# Antibody Fv variants against a Bacilli plasmid maintenance system killer protein

Target, a plasmid maintenance system killer protein from Bacilli: MKLIYTNKTVKKQCTELRQAKKDFSDKIAVKLHQLINFLEAANSLASVTAFPKYHFHQLKGKRQGQFALDIDGRKSSYRLIVGFRDEDLEKVFPSPVEIEILKIEEVSNHYE

Starting antibody Fv: VH: QITLKESGPTLVKPTQTLTLTCTVSGFSLTLFPVHWIRQPPGKALEWLGVIYPSGETDYNAAFMSRLTITKDNSKNQVVLTMNNMDPVDTATYYCARLSGLTNSFVYWGQGTLVTVSS VL: DIQMTQSPSSLSASVGDRVTITCKASQDNDQYVAWYQQKPGKAPKLLIYDDDKRQTGVPDRFSGSGYGTDFTFTISSLQPEDIATYFCQQKYGNGYTFGQGTKLEIK

Backbone model:
Amino acid sequence: MKLIYTNKTVKKQCTELRQAKKDFSDKIAVKLHQLINFLEAANSLASVTAFPKYHFHQLKGKRQGQFALDIDGRKSSYRLIVGFRDEDLEKVFPSPVEIEILKIEEVSNHYE
Amino acid sequence: QITLKESGPTLVKPTQTLTLTCTVSGFSLTLFPVHWIRQPPGKALEWLGVIYPSGETDYNAAFMSRLTITKDNSKNQVVLTMNNMDPVDTATYYCARLSGLTNSFVYWGQGTLVTVSS
Amino acid sequence: DIQMTQSPSSLSASVGDRVTITCKASQDNDQYVAWYQQKPGKAPKLLIYDDDKRQTGVPDRFSGSGYGTDFTFTISSLQPEDIATYFCQQKYGNGYTFGQGTKLEIK
Repeated sequence: MKLIYTNKTVKKQCTELRQAKKDFSDKIAVKLHQLINFLEAANSLASVTAFPKYHFHQLKGKRQGQFALDIDGRKSSYRLIVGFRDEDLEKVFPSPVEIEILKIEEVSNHYE
Repeated sequence: QITLKESGPTLVKPTQTLTLTCTVSGFSLTLFPVHWIRQPPGKALEWLGVIYPSGETDYNAAFMSRLTITKDNSKNQVVLTMNNMDPVDTATYYCARLSGLTNSFVYWGQGTLVTVSS
Repeated sequence: DIQMTQSPSSLSASVGDRVTITCKASQDNDQYVAWYQQKPGKAPKLLIYDDDKRQTGVPDRFSGSGYGTDFTFTISSLQPEDIATYFCQQKYGNGYTFGQGTKLEIK
């Protein structure tokens, strides 16, 4: 998928392993970059939703309209917060194969 | 297609409560946050606050003691309420929405000038 | 709180001139800057987002750049229709901060 980073912080964390190791543990940094590589290689959101390891799910509250992926499994608090273009938001569940652009918004450890 | 339109009084007396309504079209309030932004004459834009799809809000700390944003999803309306108006609150009031691609304010209402004067 | 300080506050230039407006953030928060055009009596119009990307329908004479706390907006060849006030904007926390604006006039 094409990844669009919504701020400079998350772009550095997701594209520069040294920055991720500085901001997170070495384990989380490696796991984050594995997830980013998977997302770049995925043809569409359908591949992401079909892959249970990352547990794609919708967020609530102030983050309603945003989504999350697990970085280091369900027991870790680390999540990659993602979003979609305006025109893609209605397609997320009925037509994920049509979605080829993903917005990367935040690496979070306290979204729950 | 996507439109926002502010409505409400254009003249308010000091100490009175301002109530403005933003009517939206072309998108759902269950999917997109709506922001209120004002501009005093000849001055910078000031972000006031946002209401999220969930109904939760965030406010600019400078205004949060007297500012309330509510909405009615079925009526496509977002309501700004600001207590204890003062002549310094004279401004054009906008409702606005971000675009998901740009994460910037692409969609604006035409604005409504509110004058606070005796 | 972050402050966005624009320079100059007003500017007079001739058609065809290169115009440069700067915006300085009071601290580096690793956020992108947007630039808006506002004509009298109208709502702002987005021109540049993510420091250097043009919004759809914006002529290529408009450009932006940024490094650290310093952000630049450029009109490569000023046109008569470019008379307006220009603002920078940056996200801070869950809110937004706007520059004071630069009023651009044609000589």

Binder residues are marked HC (heavy chain) or LC (light chain), and unmarked residues belong to the target. Numbering runs sequentially along each chain and follows no antibody scheme.

The starting Fv meets the site in three patches. The LC faces the stretch around Thr6, Asn7 and Lys8. HC CDR-H2 lies along a loop carrying Gly61, Lys62 and Gln64. Between them, HC CDR-H1 and CDR-H3 cover the helical residues Asp86 and Leu89 and the strand residue Lys103.

Every structure here, and every gain, loss or lack of change in binding, is a computational estimate and not a measurement. Each design adds one mutation to the parent sequence, meaning the best sequence up to that point, and is compared with it.

1. HC G100L puts a side chain on a CDR-H3 glycine whose backbone hydrogen-bonds to Asp86 and Lys103. Predicted binding is weaker, and the starting Fv remains the parent sequence. The leucine keeps both backbone bonds and adds packing against Asp86, so the contacts do not explain the drop. In this sequence, fitting a larger residue into the loop may cost more than the packing returns.

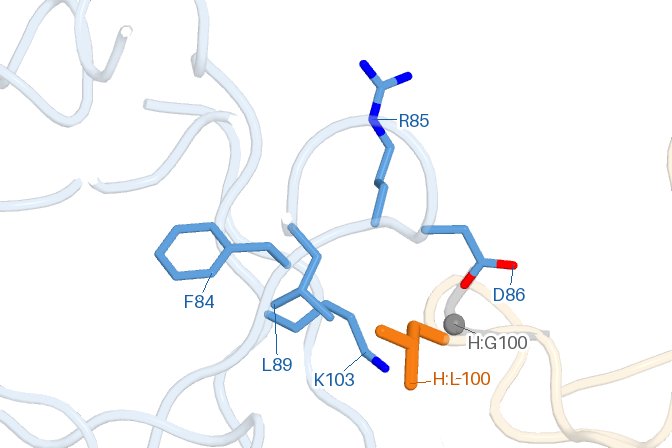
HC G100L, with the old residue in gray, the new side chain in orange and target residues Phe84, Arg85, Asp86, Leu89 and Lys103 in blue. These views use one predicted model apiece and draw its polar contacts as dashes; a bond that most other predictions lack is treated as absent in the text.

2. HC L98V shortens a CDR-H3 leucine that only grazes Asp86. The design ranks about level with the parent sequence, and the mutation is not kept. Valine makes no lasting contact with the target. The leucine's touch probably contributes little, and either aliphatic side chain seems to serve the loop.

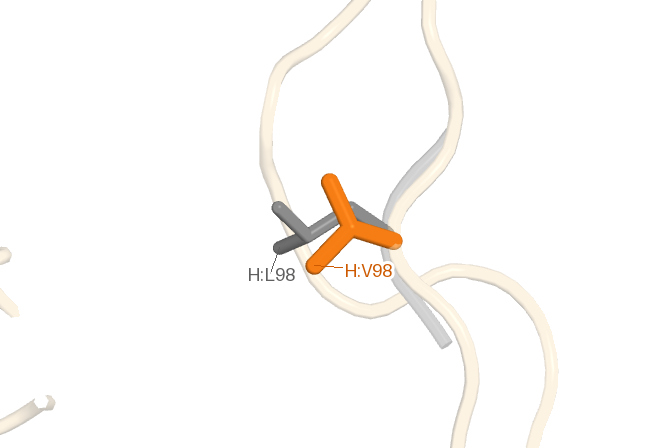
HC L98V, with no target residue near enough to be drawn.

3. LC Y32H changes the CDR-L1 tyrosine that lies against Thr6, Asn7 and Lys8. This design is predicted to bind far worse, so the tyrosine stays. The complex cannot be modelled reliably, which leaves the histidine's contacts unknown. A likely explanation is that its smaller, more polar ring cannot cover this stretch as the broad tyrosine ring does.

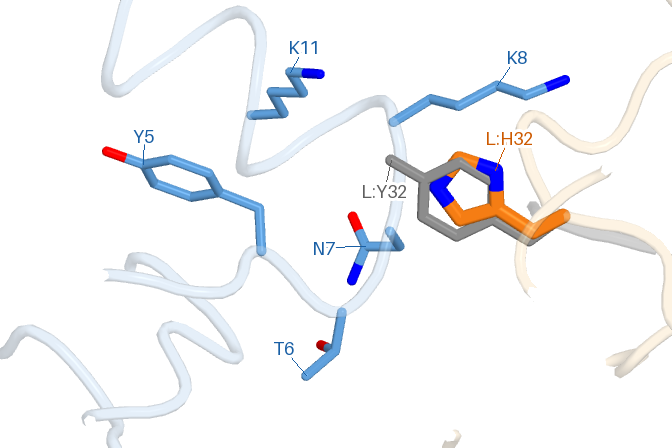
LC Y32H beside target residues Tyr5, Thr6, Asn7, Lys8 and Lys11.

4. LC D30H replaces a CDR-L1 aspartate that forms a salt bridge with Lys12 and a backbone-to-backbone hydrogen bond with Lys8. Predicted binding is stronger, and the design becomes the parent sequence. Histidine keeps the backbone bond and gives up the salt bridge, so no new contact accounts for the gain. Exposed salt bridges are often worth little, and this one may not repay the cost of drawing the carboxylate partly out of water.

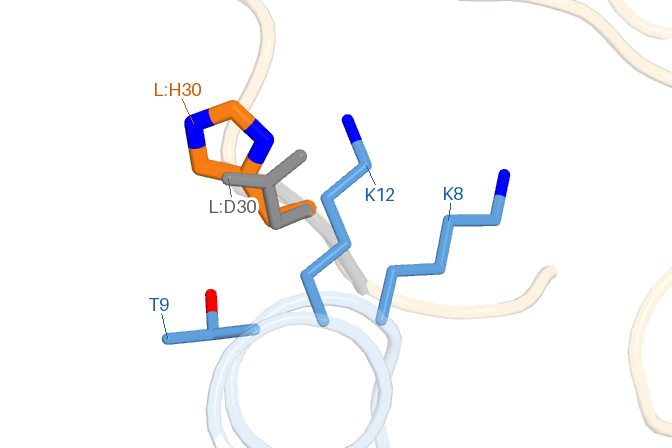
LC D30H with target residues Lys8, Thr9 and Lys12.

5. HC P53F places an aromatic ring in CDR-H2, where proline rests against Gln64. The design ranks far lower and is set aside. No trustworthy placement of the Fv on the target emerges, so the cause can only be inferred. The mutation removes proline's restraint on the backbone and adds considerable bulk, and either could disturb the fit against the target loop.

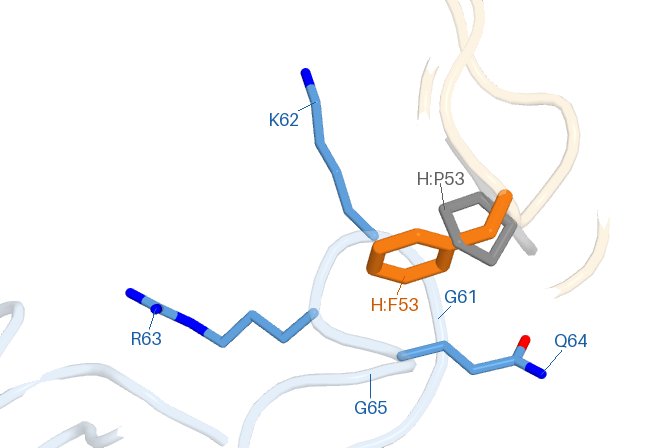
HC P53F and the target loop from Gly61 to Gly65.

6. HC S99N alters a CDR-H3 serine at the very edge of contact with Asp86. The design is predicted to bind better, and HC Asn99 joins LC His30 in the parent sequence. Asparagine touches Asp86 just as lightly, leaving the improvement unexplained by target contacts. Its amide may help CDR-H3 hold a shape that suits the site.

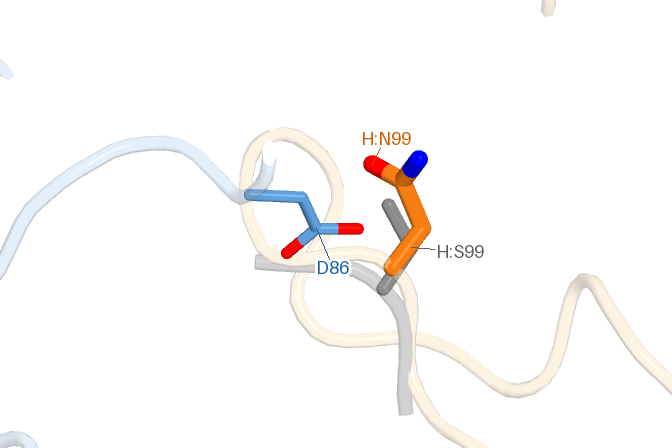
HC S99N near target residue Asp86.

7. HC Y107R exchanges the tyrosine at the base of CDR-H3, which only brushes Asp86, for arginine. Predicted binding is much weaker, and the parent sequence stands. Arginine finds no stable partner on the target. Although HC Leu101 now packs against Lys103, the hydrogen bonds from the HC Gly100 backbone to Asp86 and from HC Asn103 to Lys103 disappear. These changes along the loop suggest that the tyrosine supports its conformation.

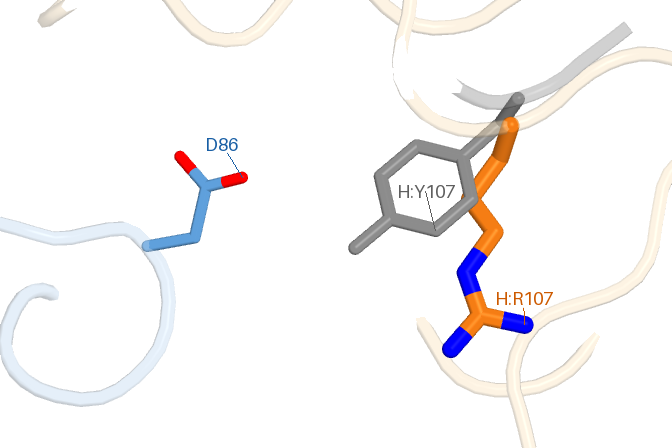
HC Y107R with target residue Asp86.

8. LC Q31P introduces proline into CDR-L1, in place of a glutamine in marginal contact with Thr6, Asn7 and Lys8. It ranks far below the parent sequence and is dropped. The proline backbone takes up a hydrogen bond to Lys8, while the backbone bond between LC His30 and Lys8 is lost. Proline probably forces the loop into a geometry that pairs less well with the target's main chain.

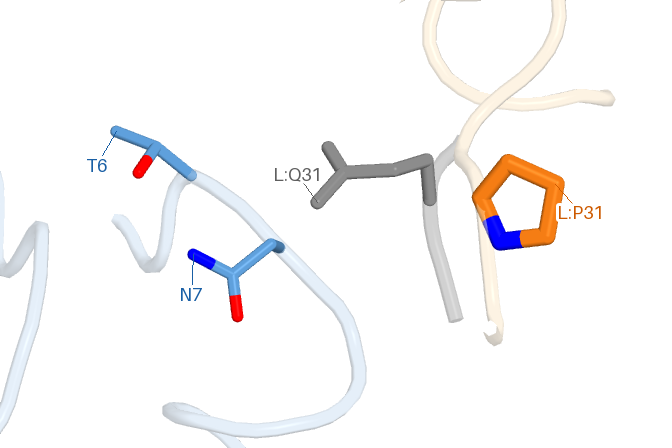
LC Q31P beside target residues Thr6 and Asn7.

9. HC N99K puts a long, positively charged side chain where asparagine lightly touches Asp86. The design is predicted to bind much worse, and the asparagine is retained. Despite the acid nearby, lysine makes no consistent target contact. HC Leu101 gains packing against Phe84 and Lys103, but HC Asn103 loses its hydrogen bond to Lys103. CDR-H3 seems to shift, perhaps because the added charge sits poorly in a patch that already includes HC Arg97 and the target's Lys103.

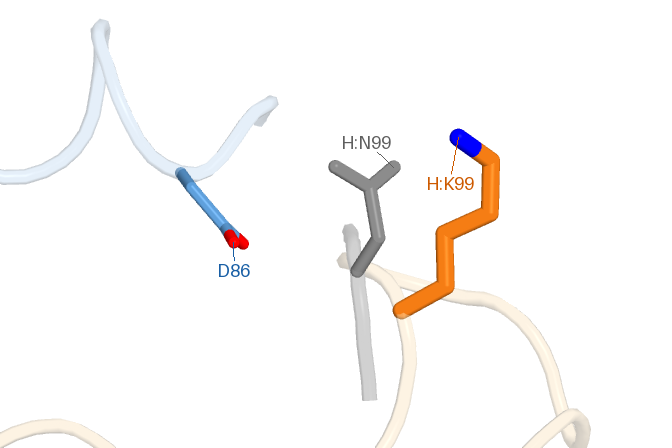
HC N99K near target residue Asp86.

10. HC E56G removes the side chain of a CDR-H2 glutamate that lies along Gly61 and Lys62. Predicted binding is far weaker, so the glutamate remains. Glycine has no steady hold on the target, and the packing of HC Leu31 against Glu90, present in the parent sequence, also goes. The likely costs are lost contact surface, a looser loop and the removal of a negative charge near Lys62.

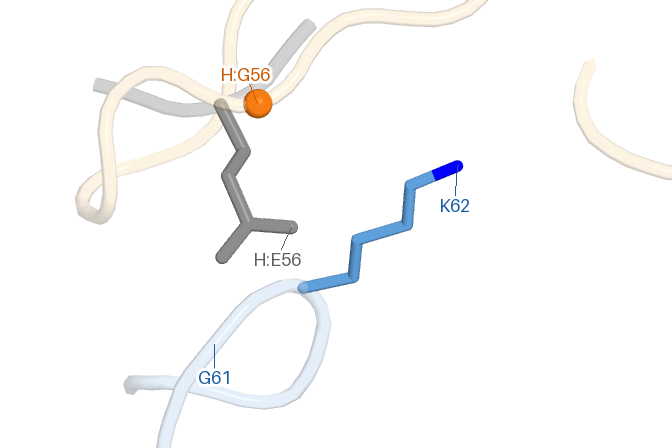
HC E56G with target residues Gly61 and Lys62.

11. HC P53G swaps the proline that sits against Gln64 for the most flexible residue. The design ranks lower and is not carried forward. Glycine scarcely reaches Gln64, and HC Leu31 again parts from Glu90. The penalty is milder than with phenylalanine, but losses with both a larger and a smaller residue suggest that the position suits proline's compact, rigid ring.

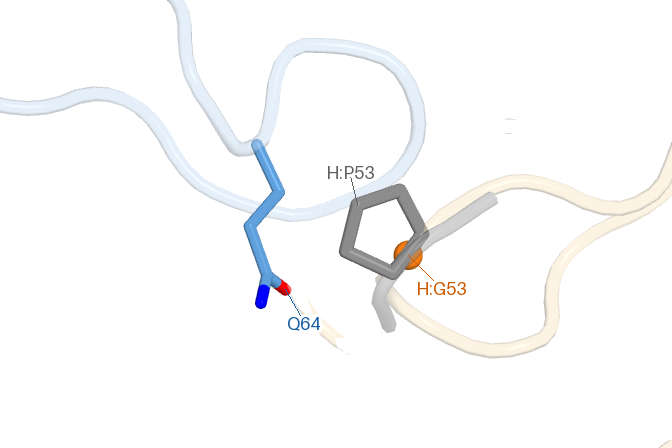
HC P53G beside target residue Gln64.

12. HC D58Y substitutes tyrosine for a CDR-H2 aspartate that packs against Lys62 and forms a salt bridge with it. The result is much weaker predicted binding, and the parent sequence is unchanged. Tyrosine makes only glancing contact with Lys62, and HC Glu56 no longer rests on Gly61. A bulky neutral ring apparently cannot stand in for the short acid. Unlike the pairing with Lys12, this salt bridge seems to matter.

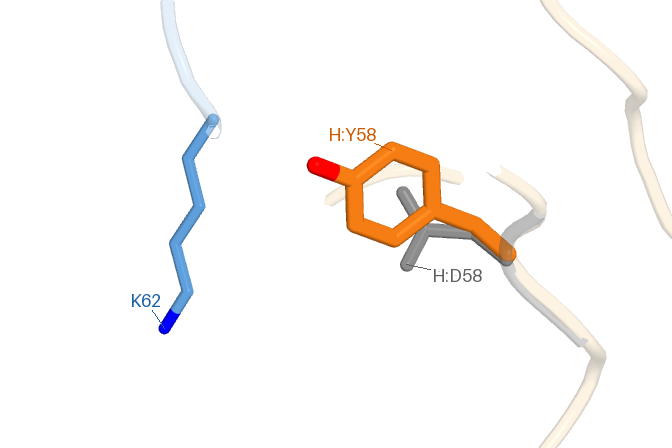
HC D58Y with target residue Lys62, the old binder laid onto the new pose.

13. LC H30S puts a small hydroxyl side chain in place of the histidine whose backbone bonds to that of Lys8. Predicted binding is essentially unchanged, and histidine stays in the parent sequence. Serine preserves the backbone bond and adds packing against Thr9. Since two such different residues do about equally well, their advantage over aspartate plausibly comes from shedding its negative charge.

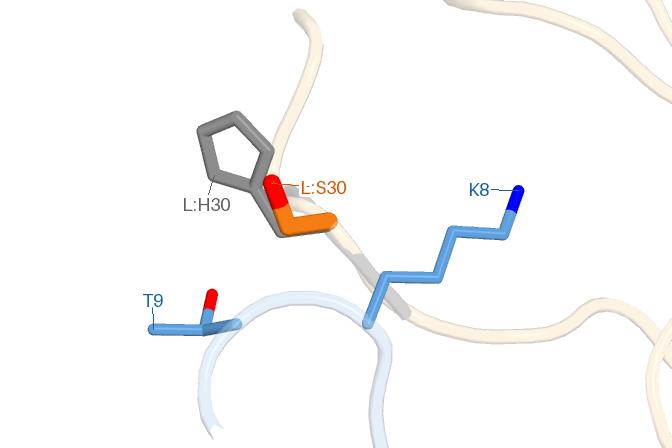
LC H30S with target residues Lys8 and Thr9.

14. LC D51W brings tryptophan into CDR-L2, replacing an aspartate that is salt-bridged to Lys8. The design ranks much lower, and the aspartate is kept. The modelled complex is too uncertain for new contacts to be read from it. The mutation removes the lysine's charge partner, and the large indole may also crowd this patch, but the two effects cannot be separated here.

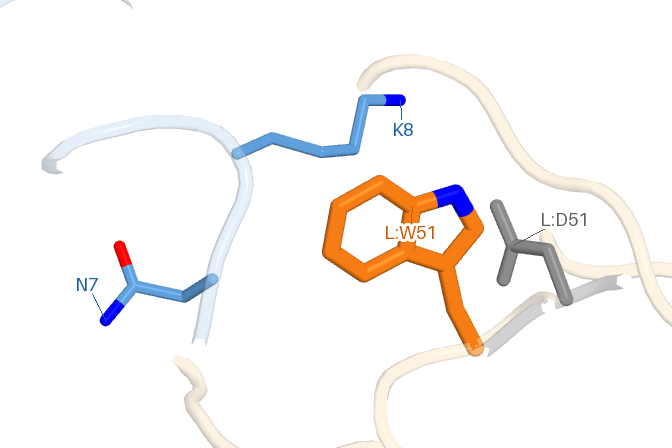
LC D51W beside target residues Asn7 and Lys8.

15. HC G100L is made in the parent sequence carrying LC His30 and HC Asn99, where the glycine backbone still bonds to Asp86 and Lys103. The design is predicted to bind better and becomes the parent sequence. Leucine retains both bonds and packs against Arg85 as well as Asp86, whereas in design 1 it packs against Asp86 alone. The adjacent HC Asn99 may orient it toward the nonpolar part of Arg85, though no design separates that influence from the influence of LC His30.

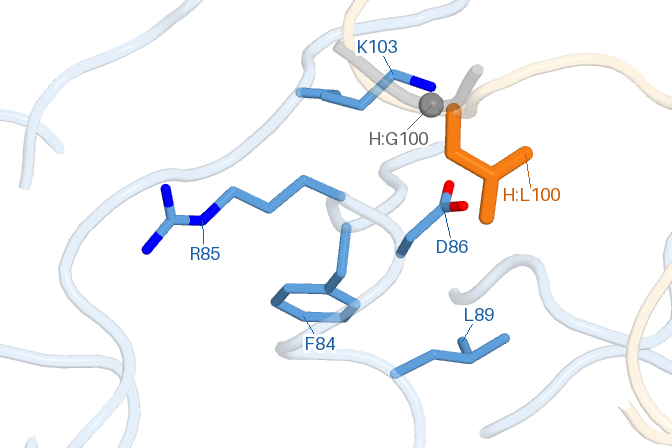
HC G100L among target residues Phe84, Arg85, Asp86, Leu89 and Lys103.

16. HC Y107K places lysine at the base of CDR-H3, where tyrosine skims Asp86. Predicted binding is far weaker, and the mutation is discarded. Lysine does not settle against the target. HC Leu100 loses its packing against Arg85 and Asp86 and its backbone bond to Asp86, while HC Leu101 comes to lie against Lys103. As with arginine, the damage appears elsewhere in the loop, which fits a structural role for the tyrosine.

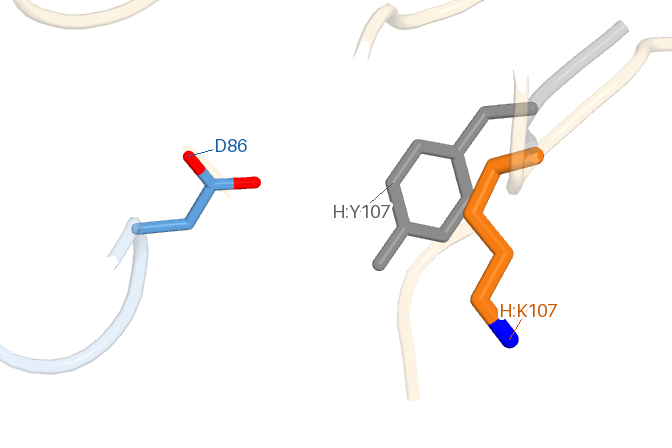
HC Y107K near target residue Asp86.

17. HC Y107G strips the side chain from the same tyrosine, with its faint contact to Asp86. The design is predicted to bind far worse, leaving the parent sequence in place. Glycine makes no sustained target contact. HC Ser54 gains packing against Gln64, and HC Leu101 against Ile4 and Lys103, but HC Leu100 stops packing against Arg85 and Asp86, and HC Asn103 loses its bond to Lys103. Because glycine adds no charge, the missing tyrosine ring is the likeliest common cause for all three mutations here.

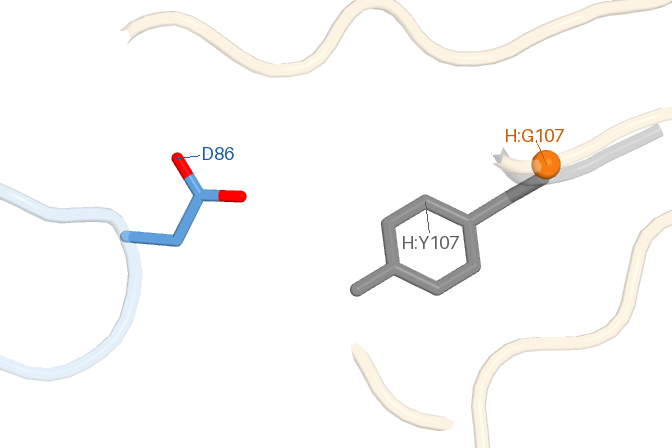
HC Y107G with target residue Asp86.

The best sequence overall is design 15, which carries LC D30H, HC S99N and HC G100L. It ranks far higher than the starting Fv, and its interface is predicted with confidence.

Final sequence: VH: QITLKESGPTLVKPTQTLTLTCTVSGFSLTLFPVHWIRQPPGKALEWLGVIYPSGETDYNAAFMSRLTITKDNSKNQVVLTMNNMDPVDTATYYCARLNLLTNSFVYWGQGTLVTVSS VL: DIQMTQSPSSLSASVGDRVTITCKASQDNHQYVAWYQQKPGKAPKLLIYDDDKRQTGVPDRFSGSGYGTDFTFTISSLQPEDIATYFCQQKYGNGYTFGQGTKLEIK

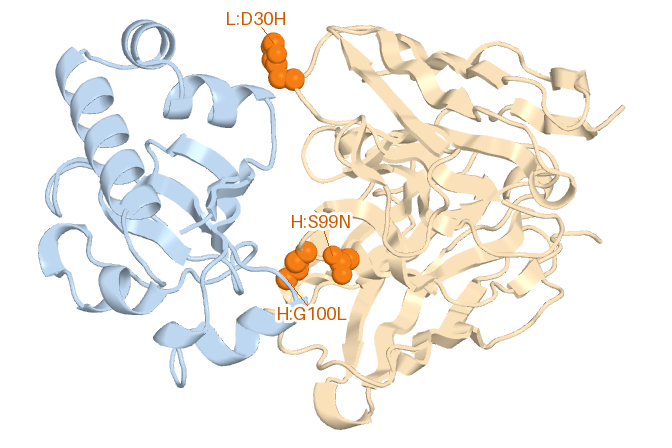
The whole final complex, with the target in pale blue, the binder in pale orange and the side chains that differ from the start as orange spheres.

Around Lys8, the predictions favor a broad aromatic ring at LC Tyr32, a short acid at LC Asp51 and a backbone hydrogen bond from LC position 30. Histidine or serine suits that position better than aspartate. Proline at LC position 31 is disfavored, as are histidine at LC 32 and tryptophan at LC 51.

Along the loop around Lys62, they favor the acids HC Glu56 and HC Asp58 and the compact ring of HC Pro53. Glycine at HC 53 or 56 and a bulky aromatic at HC 53 or 58 each weaken predicted binding. HC Tyr52 and HC Ser54 also contact this loop, though no design varies them.

Around Asp86 and Lys103, the modelled interface includes the salt bridge from HC Arg97, the hydrogen bond from HC Asn103 and packing by HC Leu31 and HC Phe32, all likewise unvaried. HC position 100 bonds through its backbone, and leucine is favored there when HC Asn99 and LC His30 are present, but not in the starting Fv. The predictions also favor a neutral amide over lysine at HC 99, and tyrosine over arginine, lysine or glycine at HC 107. Both positions hardly touch the target, yet they appear to hold CDR-H3 in the shape this site prefers.